The site on this bacterial class I fumarate hydratase poses a mixed chemical problem. A helix and several loops put methionine, leucine and aromatic side chains beside polar amides and exposed backbone, so a binder has to cover greasy surface without leaving the neighboring polar groups short of partners. All the structures and binding outcomes here come from computation, and none has been measured.

Target sequence: MEHTLLAAKLLALVTRASVDLPADVEEALSRAQAQTVPGGSEAQCLTTMLSNVALARQKMLPLCQDTGALFFLVEAPAWLQRGDFEQAAARAIAEATTRGVLRQNCVNALTGRNTGNNLGYGSPVIHWHDSASTELRVTLMLKGGGSENMGAQYSLPDHGIQAGRDLDGVRRCILDAVWRAQGQGCAPGILGVAFGGDRVTSYEESKFQLLRKIGERSPEPELAALEERVLREANSLGIGPMGFGGQTSLLDVFIGWRCRLPASFFVSISYMCWCCRRQTMIIKHGEV

Starting binder, 86 residues: GEETAEEILEEVVEKVKKLLESLGITDFTVEVEKKDEDEYYIFVKLNKSGKEEKLEVEIYFPDYSHAPNLMLTVIGDLSQFLKEVS

Predicted complex (target, then binder):
């Protein structure tokens, strides 16, 4: 299969993810800005963020100096081979880096050296899911290192935060993680949360939760209520944008779950900064 | 049309001063020093209870698209610095 057309499509997807903040996130920042005291630190931070969003879009330049991890969720139709996608994605990422749409942020963990093209062992991250659809659905998320460092995983019960093996325990983990992060994840953040699973799948699910749009609630009524409650409680902590204080510490919280072993109860939290770079593209077979 | 590095850095310096003032911090200096063709430092010095504290932000200018982009890096470092000195 010729990869040139798919690579061009993926280059467009990578470019949009790097330069064009999703509308739901931009609207959330605008709503937060509208609630601020004019001239205060919260207003100044949010104005700076929104100015960055507008200029990045206008100039087709990266939203963030940190490219971050490239995370693909691929819902693959039967006509697409994984190897063909991988080669096209690699071409798109290298080209995006050459064009300056992505900055060189992939480092060989053994040597400390930059790979030069955002590609390497384990980069990009590809989650491949076979699909009954005839169309390819590709979601890309760029997740920066600062937000990665603010993630957390708890094993319940956690006596240090009085968290038992229940939804109140999950709530306590979320609030503890937000408090410990302060402004360091580049607040206001977006939280993806998952309870259950094993250590790996719990964390993976928490990252998938970051793919929901601001305002979307869990289909599980108890989790939807918990999402609303912890969002209000987190925003009463006063952390504010970049940690300078204010009314908005989180833009949203998304909670999922997986089955677990009776003996274990993990709570995993993926922190995404306000600069939530996620984009989805649908590609028909005839387009590639 | 394109802003120079010096114009962008001057704008960032003024915004950092305004942010510090909005936080009630009045005894500070914010200065820029060019170290090489593409390399700059932004220095923030505070005097808190007779003790001088200093933040140094290294800037490789080509990493930044415009003043808001650079400002976000600087205020991220400033936020951590203020927490450490409080």
């Amino acid at each position: 299969m010729e990869h040139t057309l798919l690579a061009a499509k993926l280059l467009a997807l990578v470019t949009r993810a790097s330069v064009d903040l999703p509308a739901d996130v931009e609207e959330a920042l605008s709503r937060a800005q509208a609630q601020t005291v004019p001239g205060g630190s919260e207003a100044q931070c949010l104005t700076t963020m929104l100015s960055n969003v507008a200029l990045a879009r206008q100039k087709m330049l990266p939203l963030c100096q940190d490219t971050g991890a490239l995370f693909f969720l691929v819902e693959a139709p039967a006509w697409l081979q994984r190897g063909d996608f991988e080669q096209a994605a690699a071409r798109a990422i290298a080209e995006a880096t050459t064009r300056g749409v992505l900055r060189q942020n992939c480092v060989n963990a053994l040597t400390g050296r930059n790979t030069g093209n955002n590609l390497g062992y384990g980069s990009p991250v590809i989650h491949w899911h076979d699909s009954a659809s005839t169309e390819l659905r590709v979601t890309l998320m760029l997740k920066g290192g600062g937000s990665e460092n603010m993630g957390a995983q708890y094993s319940l019960p956690d006596h240090g935060i009085q968290a038992g093996r229940d939804l109140d325990g999950v709530r306590r983990c979320i609030l503890d993680a937000v408090w410990r992060a302060q402004g360091q994840g580049c607040a206001p953040g977006i939280l993806g949360v998952a309870f259950g699973g094993d250590r790996v799948t719990s964390y993976e699910e928490s990252k998938f939760q970051l793919l929901r749009k601001i305002g979307e609630r869990s289909p599980e009524p108890e989790l939807a209520a918990l999402e609303e409650r912890v969002l209000r409680e987190a925003n009463s902590l006063g952390i504010g944008p970049m940690g300078f204080g204010g009314q908005t510490s989180l833009l949203d919280v998304f909670i999922g779950w997986r089955c677990r072993l009776p003996a274990s109860f993990f709570v995993s939290i993926s922190y995404m900064c306000w600069c939530c770079r996620r984009q989805t593209m649908i590609i028909k077979h005839g387009e590639v | 049309g394109e802003e120079t590095a010096e114009e962008i850095l001057e704008e960032v310096v003024e915004k950092v001063k305004k942010l510090l003032e909005s936080l009630g911090i009045t005894d500070f200096t914010v200065e820029v020093e060019k170290k090489d063709e593409d390399e700059y430092y932004i220095f923030v010095k505070l005097n808190k209870s007779g003790k001088e504290e200093k933040l140094e932000v290294e800037i490789y200018f080509p990493d930044y698209s415009h003043a808001p982009n650079l400002m976000l890096t600087v205020i991220g470092d400033l936020s951590q610095f203020l927490k450490e000195v409080s």

The binder meets the site with its first helix (L19, S22, L23), a loop (D63 to H66) and its second helix (P68 to K83). Each design mutates the working design, the best binder so far, and is judged against it.

We begin with L to D at position 23 and L to G at position 72, and the predicted effect is strongly negative. Binder L23 packs against target S41 and F244, and binder L72 against target T48, M49, N52 and W274. The variant has no reliable placement. Putting a charge beside a phenyl ring or stripping a side chain from a helix could each be responsible.

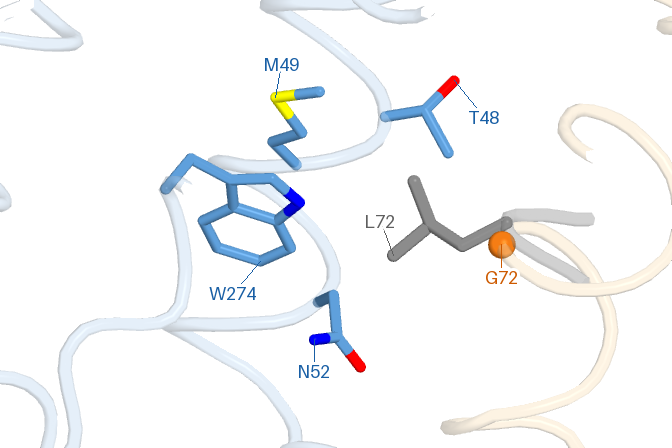
L to G at position 72, overlaid on the earlier pose near target T48, M49, N52 and W274, with the old side chain gray, the new orange and the target blue. Here and below, any dashes link polar atoms that lie close in one sampled model; the text follows the consensus of the predictions, so the two can differ.

S to N at position 79, in the second helix, is expected to hurt. The serine hydrogen-bonds to the backbone of target M242, whereas the longer asparagine bonds to that of G243. Both touch target F244, but binder L82 loses that ring, a loss that a new bond from binder H66 to target N52 apparently does not offset.

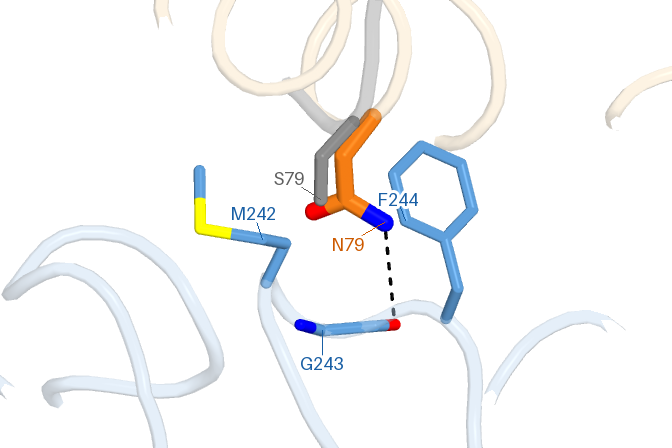
S to N at position 79, with target M242, G243 and F244.

S to Y at position 22 is predicted to impair binding severely. Tyrosine lies against target G39, G40 and S41 but gives up the serine's hydrogen bond to target Q44. Binder L19 loses its backbone bond to Q44 too, and binder L23 and L82 lose target S41 and F244, respectively. The ring probably crowds a close approach of the first helix.

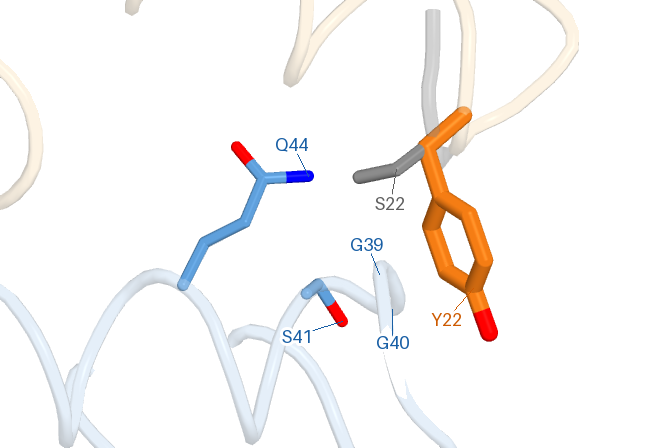
S to Y at position 22, with target G39, G40, S41 and Q44.

For D to S at position 63 with L to Q at position 78, the predicted effect is strongly negative. In the working design, the backbone of binder D63 bonds to target R103 and binder L78 rests on target F244. The variant cannot be placed with confidence. Removing an acid near an arginine and making a hydrophobic contact polar are both plausible causes.

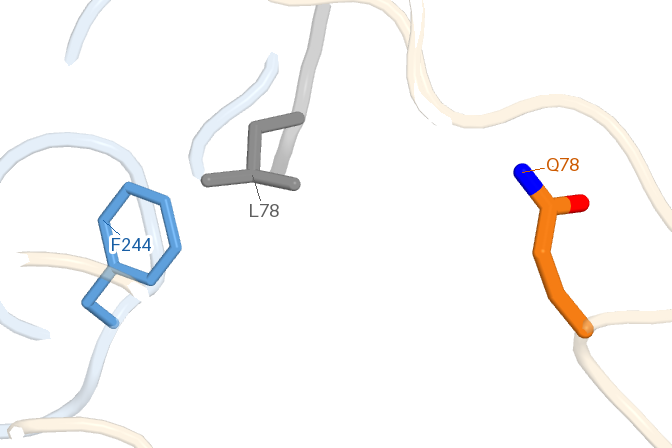
L to Q at position 78, overlaid on the earlier pose beside target F244.

K to D at position 83 is expected to hurt badly. The lysine, late in the second helix, lies against target Q182, while aspartate finds no lasting contact. Shorter reach or reversed charge may be the reason.

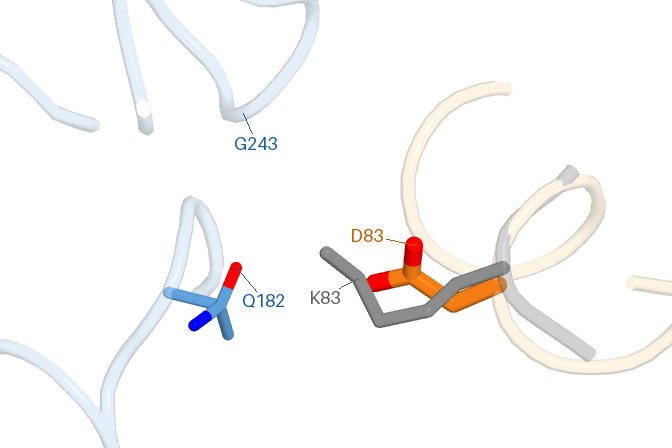
K to D at position 83, with target Q182 and G243.

Pairing S to T at position 65 with P to H at position 68 is predicted to impair binding sharply. Threonine keeps the serine's packing on target L61 but not its bond to target R103. Histidine keeps the proline's contacts with target S51 and N52 but not L55. Binder N69 also loses its bond to the target L63 backbone, and neither mutation can be blamed alone.

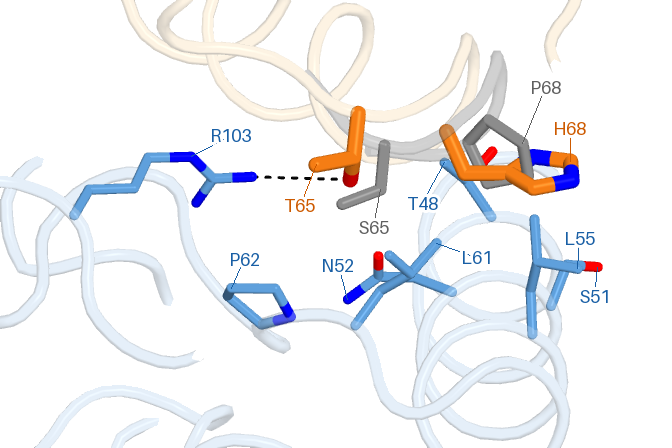
S to T at position 65 and P to H at position 68, with target T48, S51, N52, L55, L61, P62 and R103.

D to L at position 63 and L to R at position 72 together have a large negative predicted effect. No dependable pose remains to show the old contacts with target R103 or the M49 and W274 patch. Arginine would bring charge onto that nonpolar patch, though the loop's lost aspartate may matter as well.

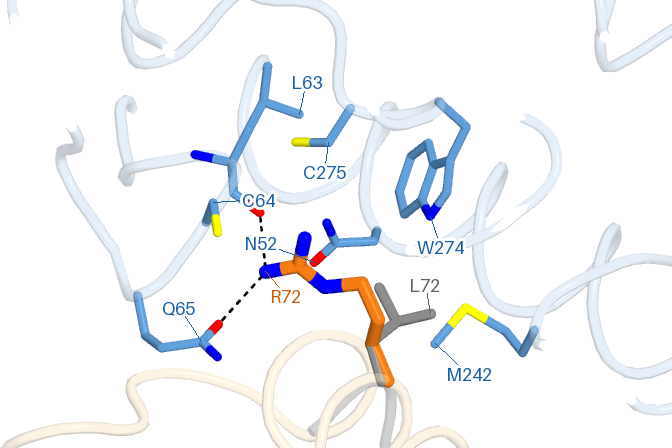
L to R at position 72, with target N52, L63, C64, Q65, M242, W274 and C275.

K to R at position 83 is predicted to improve binding. Arginine packs against target Q182 just as lysine does, so the contacts do not explain the gain. Taken with the aspartate result, it suggests a preference for a long, positive side chain. R83 joins the working design.

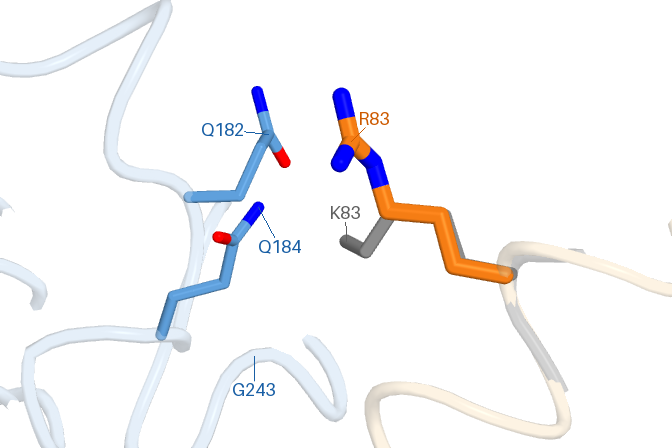
K to R at position 83, with target Q182, Q184 and G243.

L to D at position 19 with Q to Y at position 80 is expected to hurt greatly. Binder L19 packs against target S41 and F244, while binder Q80 only grazes target Q184. The variant has no trustworthy pose. A carboxylate in the leucine's place is the likelier culprit, but the tyrosine is not tested separately.

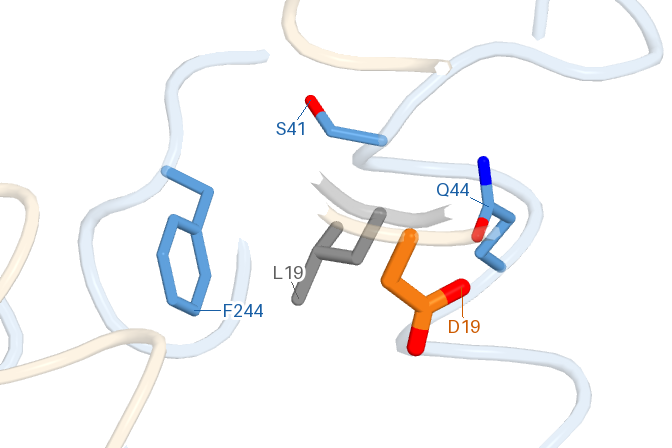
L to D at position 19, overlaid on the earlier pose near target S41, Q44 and F244.

S to Y at position 22, now alongside R83, again has a strongly negative predicted effect. The bonds from binder positions 19 and 22 to target Q44 disappear, as does the same packing by binder L23 and L82.

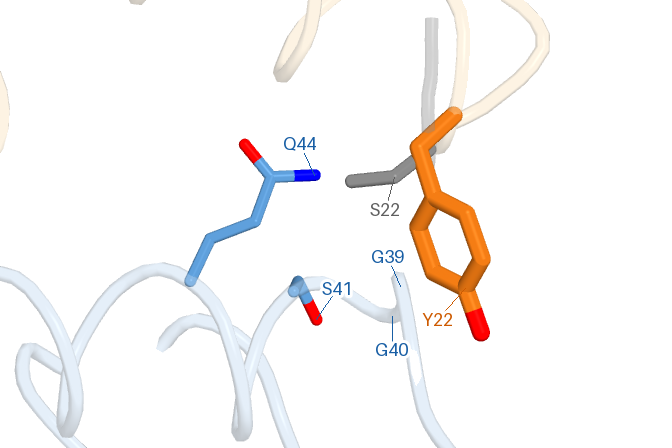
S to Y at position 22, with target G39, G40, S41 and Q44.

With H to W at position 66, in the loop, the predicted effect is neutral. Histidine packs against target N52 and L55; tryptophan bonds to N52 and spreads over target L55, A56, K59 and L61. Binder S65 loses L61, however, so the larger ring may partly just take over its neighbor's contact. Histidine stays.

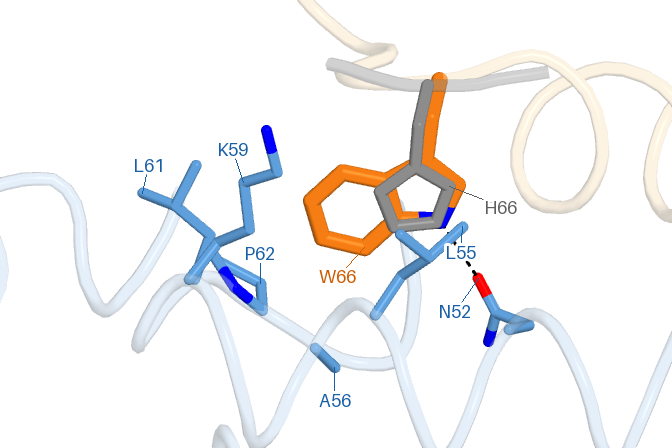
H to W at position 66, with target N52, L55, A56, K59, L61 and P62.

P to T at position 68 is predicted to impair binding substantially. Threonine and binder N69 gain hydrogen bonds to target N52, and binder H66 shifts from N52 toward target L61 and P62. But position 68 leaves target L55, as it did with histidine, while binder L72 loses target M49 and binder S65 loses L61. Proline's compact, rigid ring probably seats the start of this helix in a way that extra hydrogen bonds cannot replace.

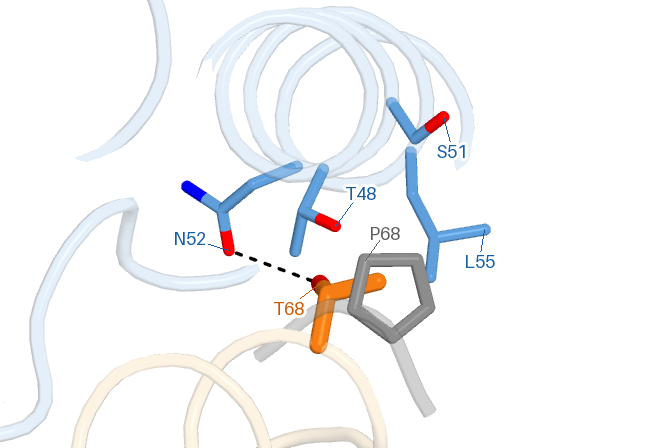
P to T at position 68, with target T48, S51, N52 and L55.

K to Y at position 15 with K to R at position 18 is expected to make little difference. Where binder K15 only brushes target Q44, tyrosine bonds to its backbone and both bonds to and packs against target T48. Position 18, meanwhile, loses its backbone bond to Q44. The changes may cancel, and neither is kept.

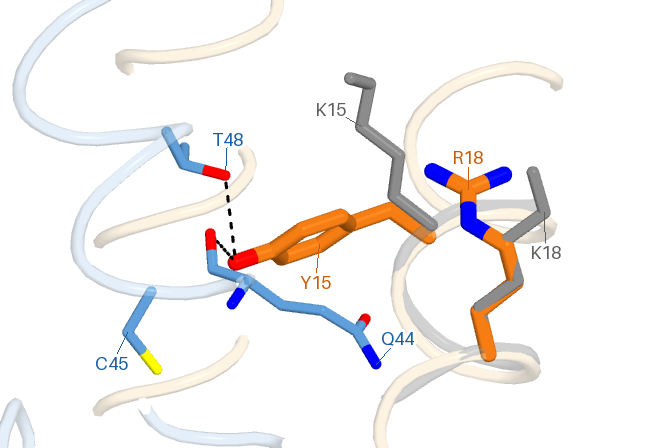
K to Y at position 15 and K to R at position 18, with target Q44, C45 and T48.

H to N at position 66 with N to Q at position 69 is expected to help. Asparagine 66 turns packing against target N52 into a hydrogen bond and keeps target L55. Binder N69 makes only glancing contacts in the working design, but glutamine, one methylene longer, bonds to N52 and the backbone of target P62 and L63, and packs against target C64. Binder S65 gains bonds to target P62 and R103, and binder P68 reaches target T48, though binder L72 leaves N52. This polar network likely explains the gain, with credit belonging to the pair. Both mutations are carried forward.

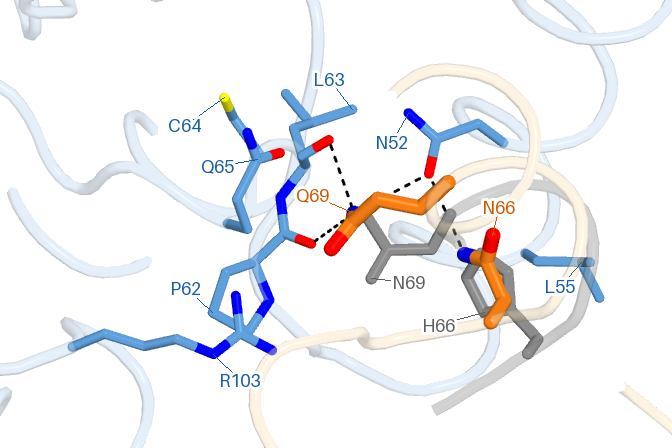
H to N at position 66 and N to Q at position 69, with target N52, L55, P62, L63, C64, Q65 and R103.

On this background, S to Y at position 22 is predicted to impair binding, though less drastically than before. Tyrosine touches target G40 and S41, and the same bonds to target Q44 and packing by binder L23 and L82 are lost.

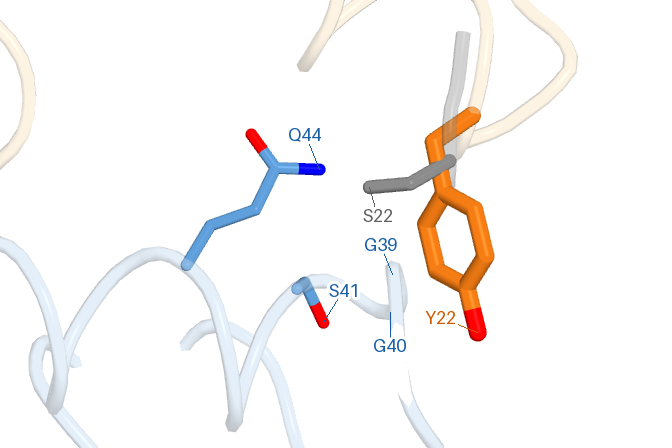
S to Y at position 22, with target G39, G40, S41 and Q44.

S to N at position 79 now has an essentially neutral predicted effect. Its hydrogen bond again moves from target M242 to G243, and binder L82 again leaves target F244. These contacts do not explain why the earlier penalty is absent. Serine stays.

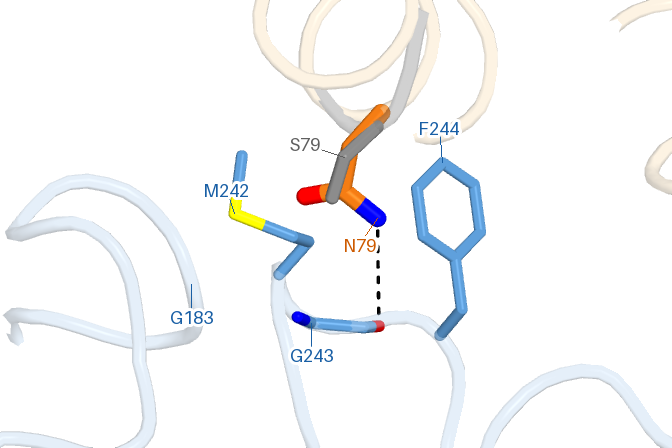
S to N at position 79, with target G183, M242, G243 and F244.

K to M at position 18 is expected to leave binding about unchanged. Here the lysine only skims target Q44, while methionine bonds to it through the backbone, which needs no particular side chain. The mutation is not kept.

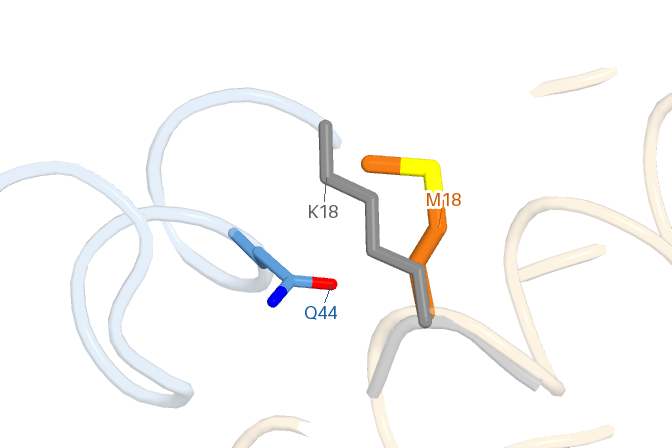
K to M at position 18, with target Q44.

The best design overall carries N66, Q69 and R83. It is predicted to bind far better than the start, and its interface is modelled with confidence.

Final sequence: GEETAEEILEEVVEKVKKLLESLGITDFTVEVEKKDEDEYYIFVKLNKSGKEEKLEVEIYFPDYSNAPQLMLTVIGDLSQFLREVS

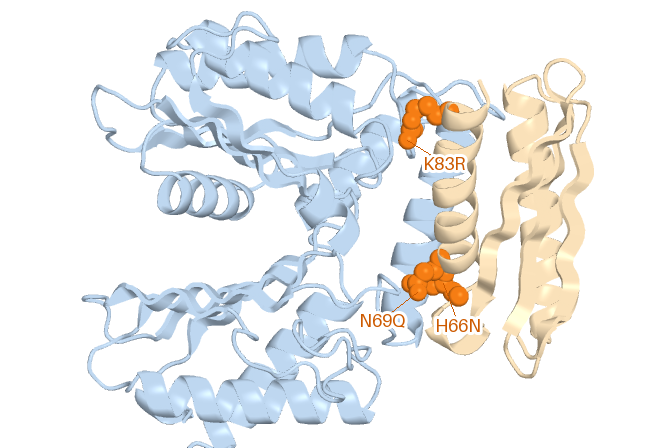
The final complex, with the target pale blue, the binder pale orange and side chains that differ from the start as orange spheres.

The predictions favor a binder that surrounds target F244 with nonpolar side chains (L19, L23, I75, L78, L82) and covers target M49 and W274 with L72. Designs that put polar or charged groups at 19, 23, 72 or 78 all fare poorly, though always with a second mutation present. On the polar side, they favor binder amides at 66 and 69 facing target N52, with 69 long enough to reach the nearby target backbone, and binder D63 and S65 retained near target R103. The binder also does best with a small hydrogen-bonding serine at 22, proline at 68 and arginine at 83, while serine at 79 is at least as good as asparagine. They argue against a bulky ring at 22, an acid at 83, and added contacts that come at the expense of existing packing.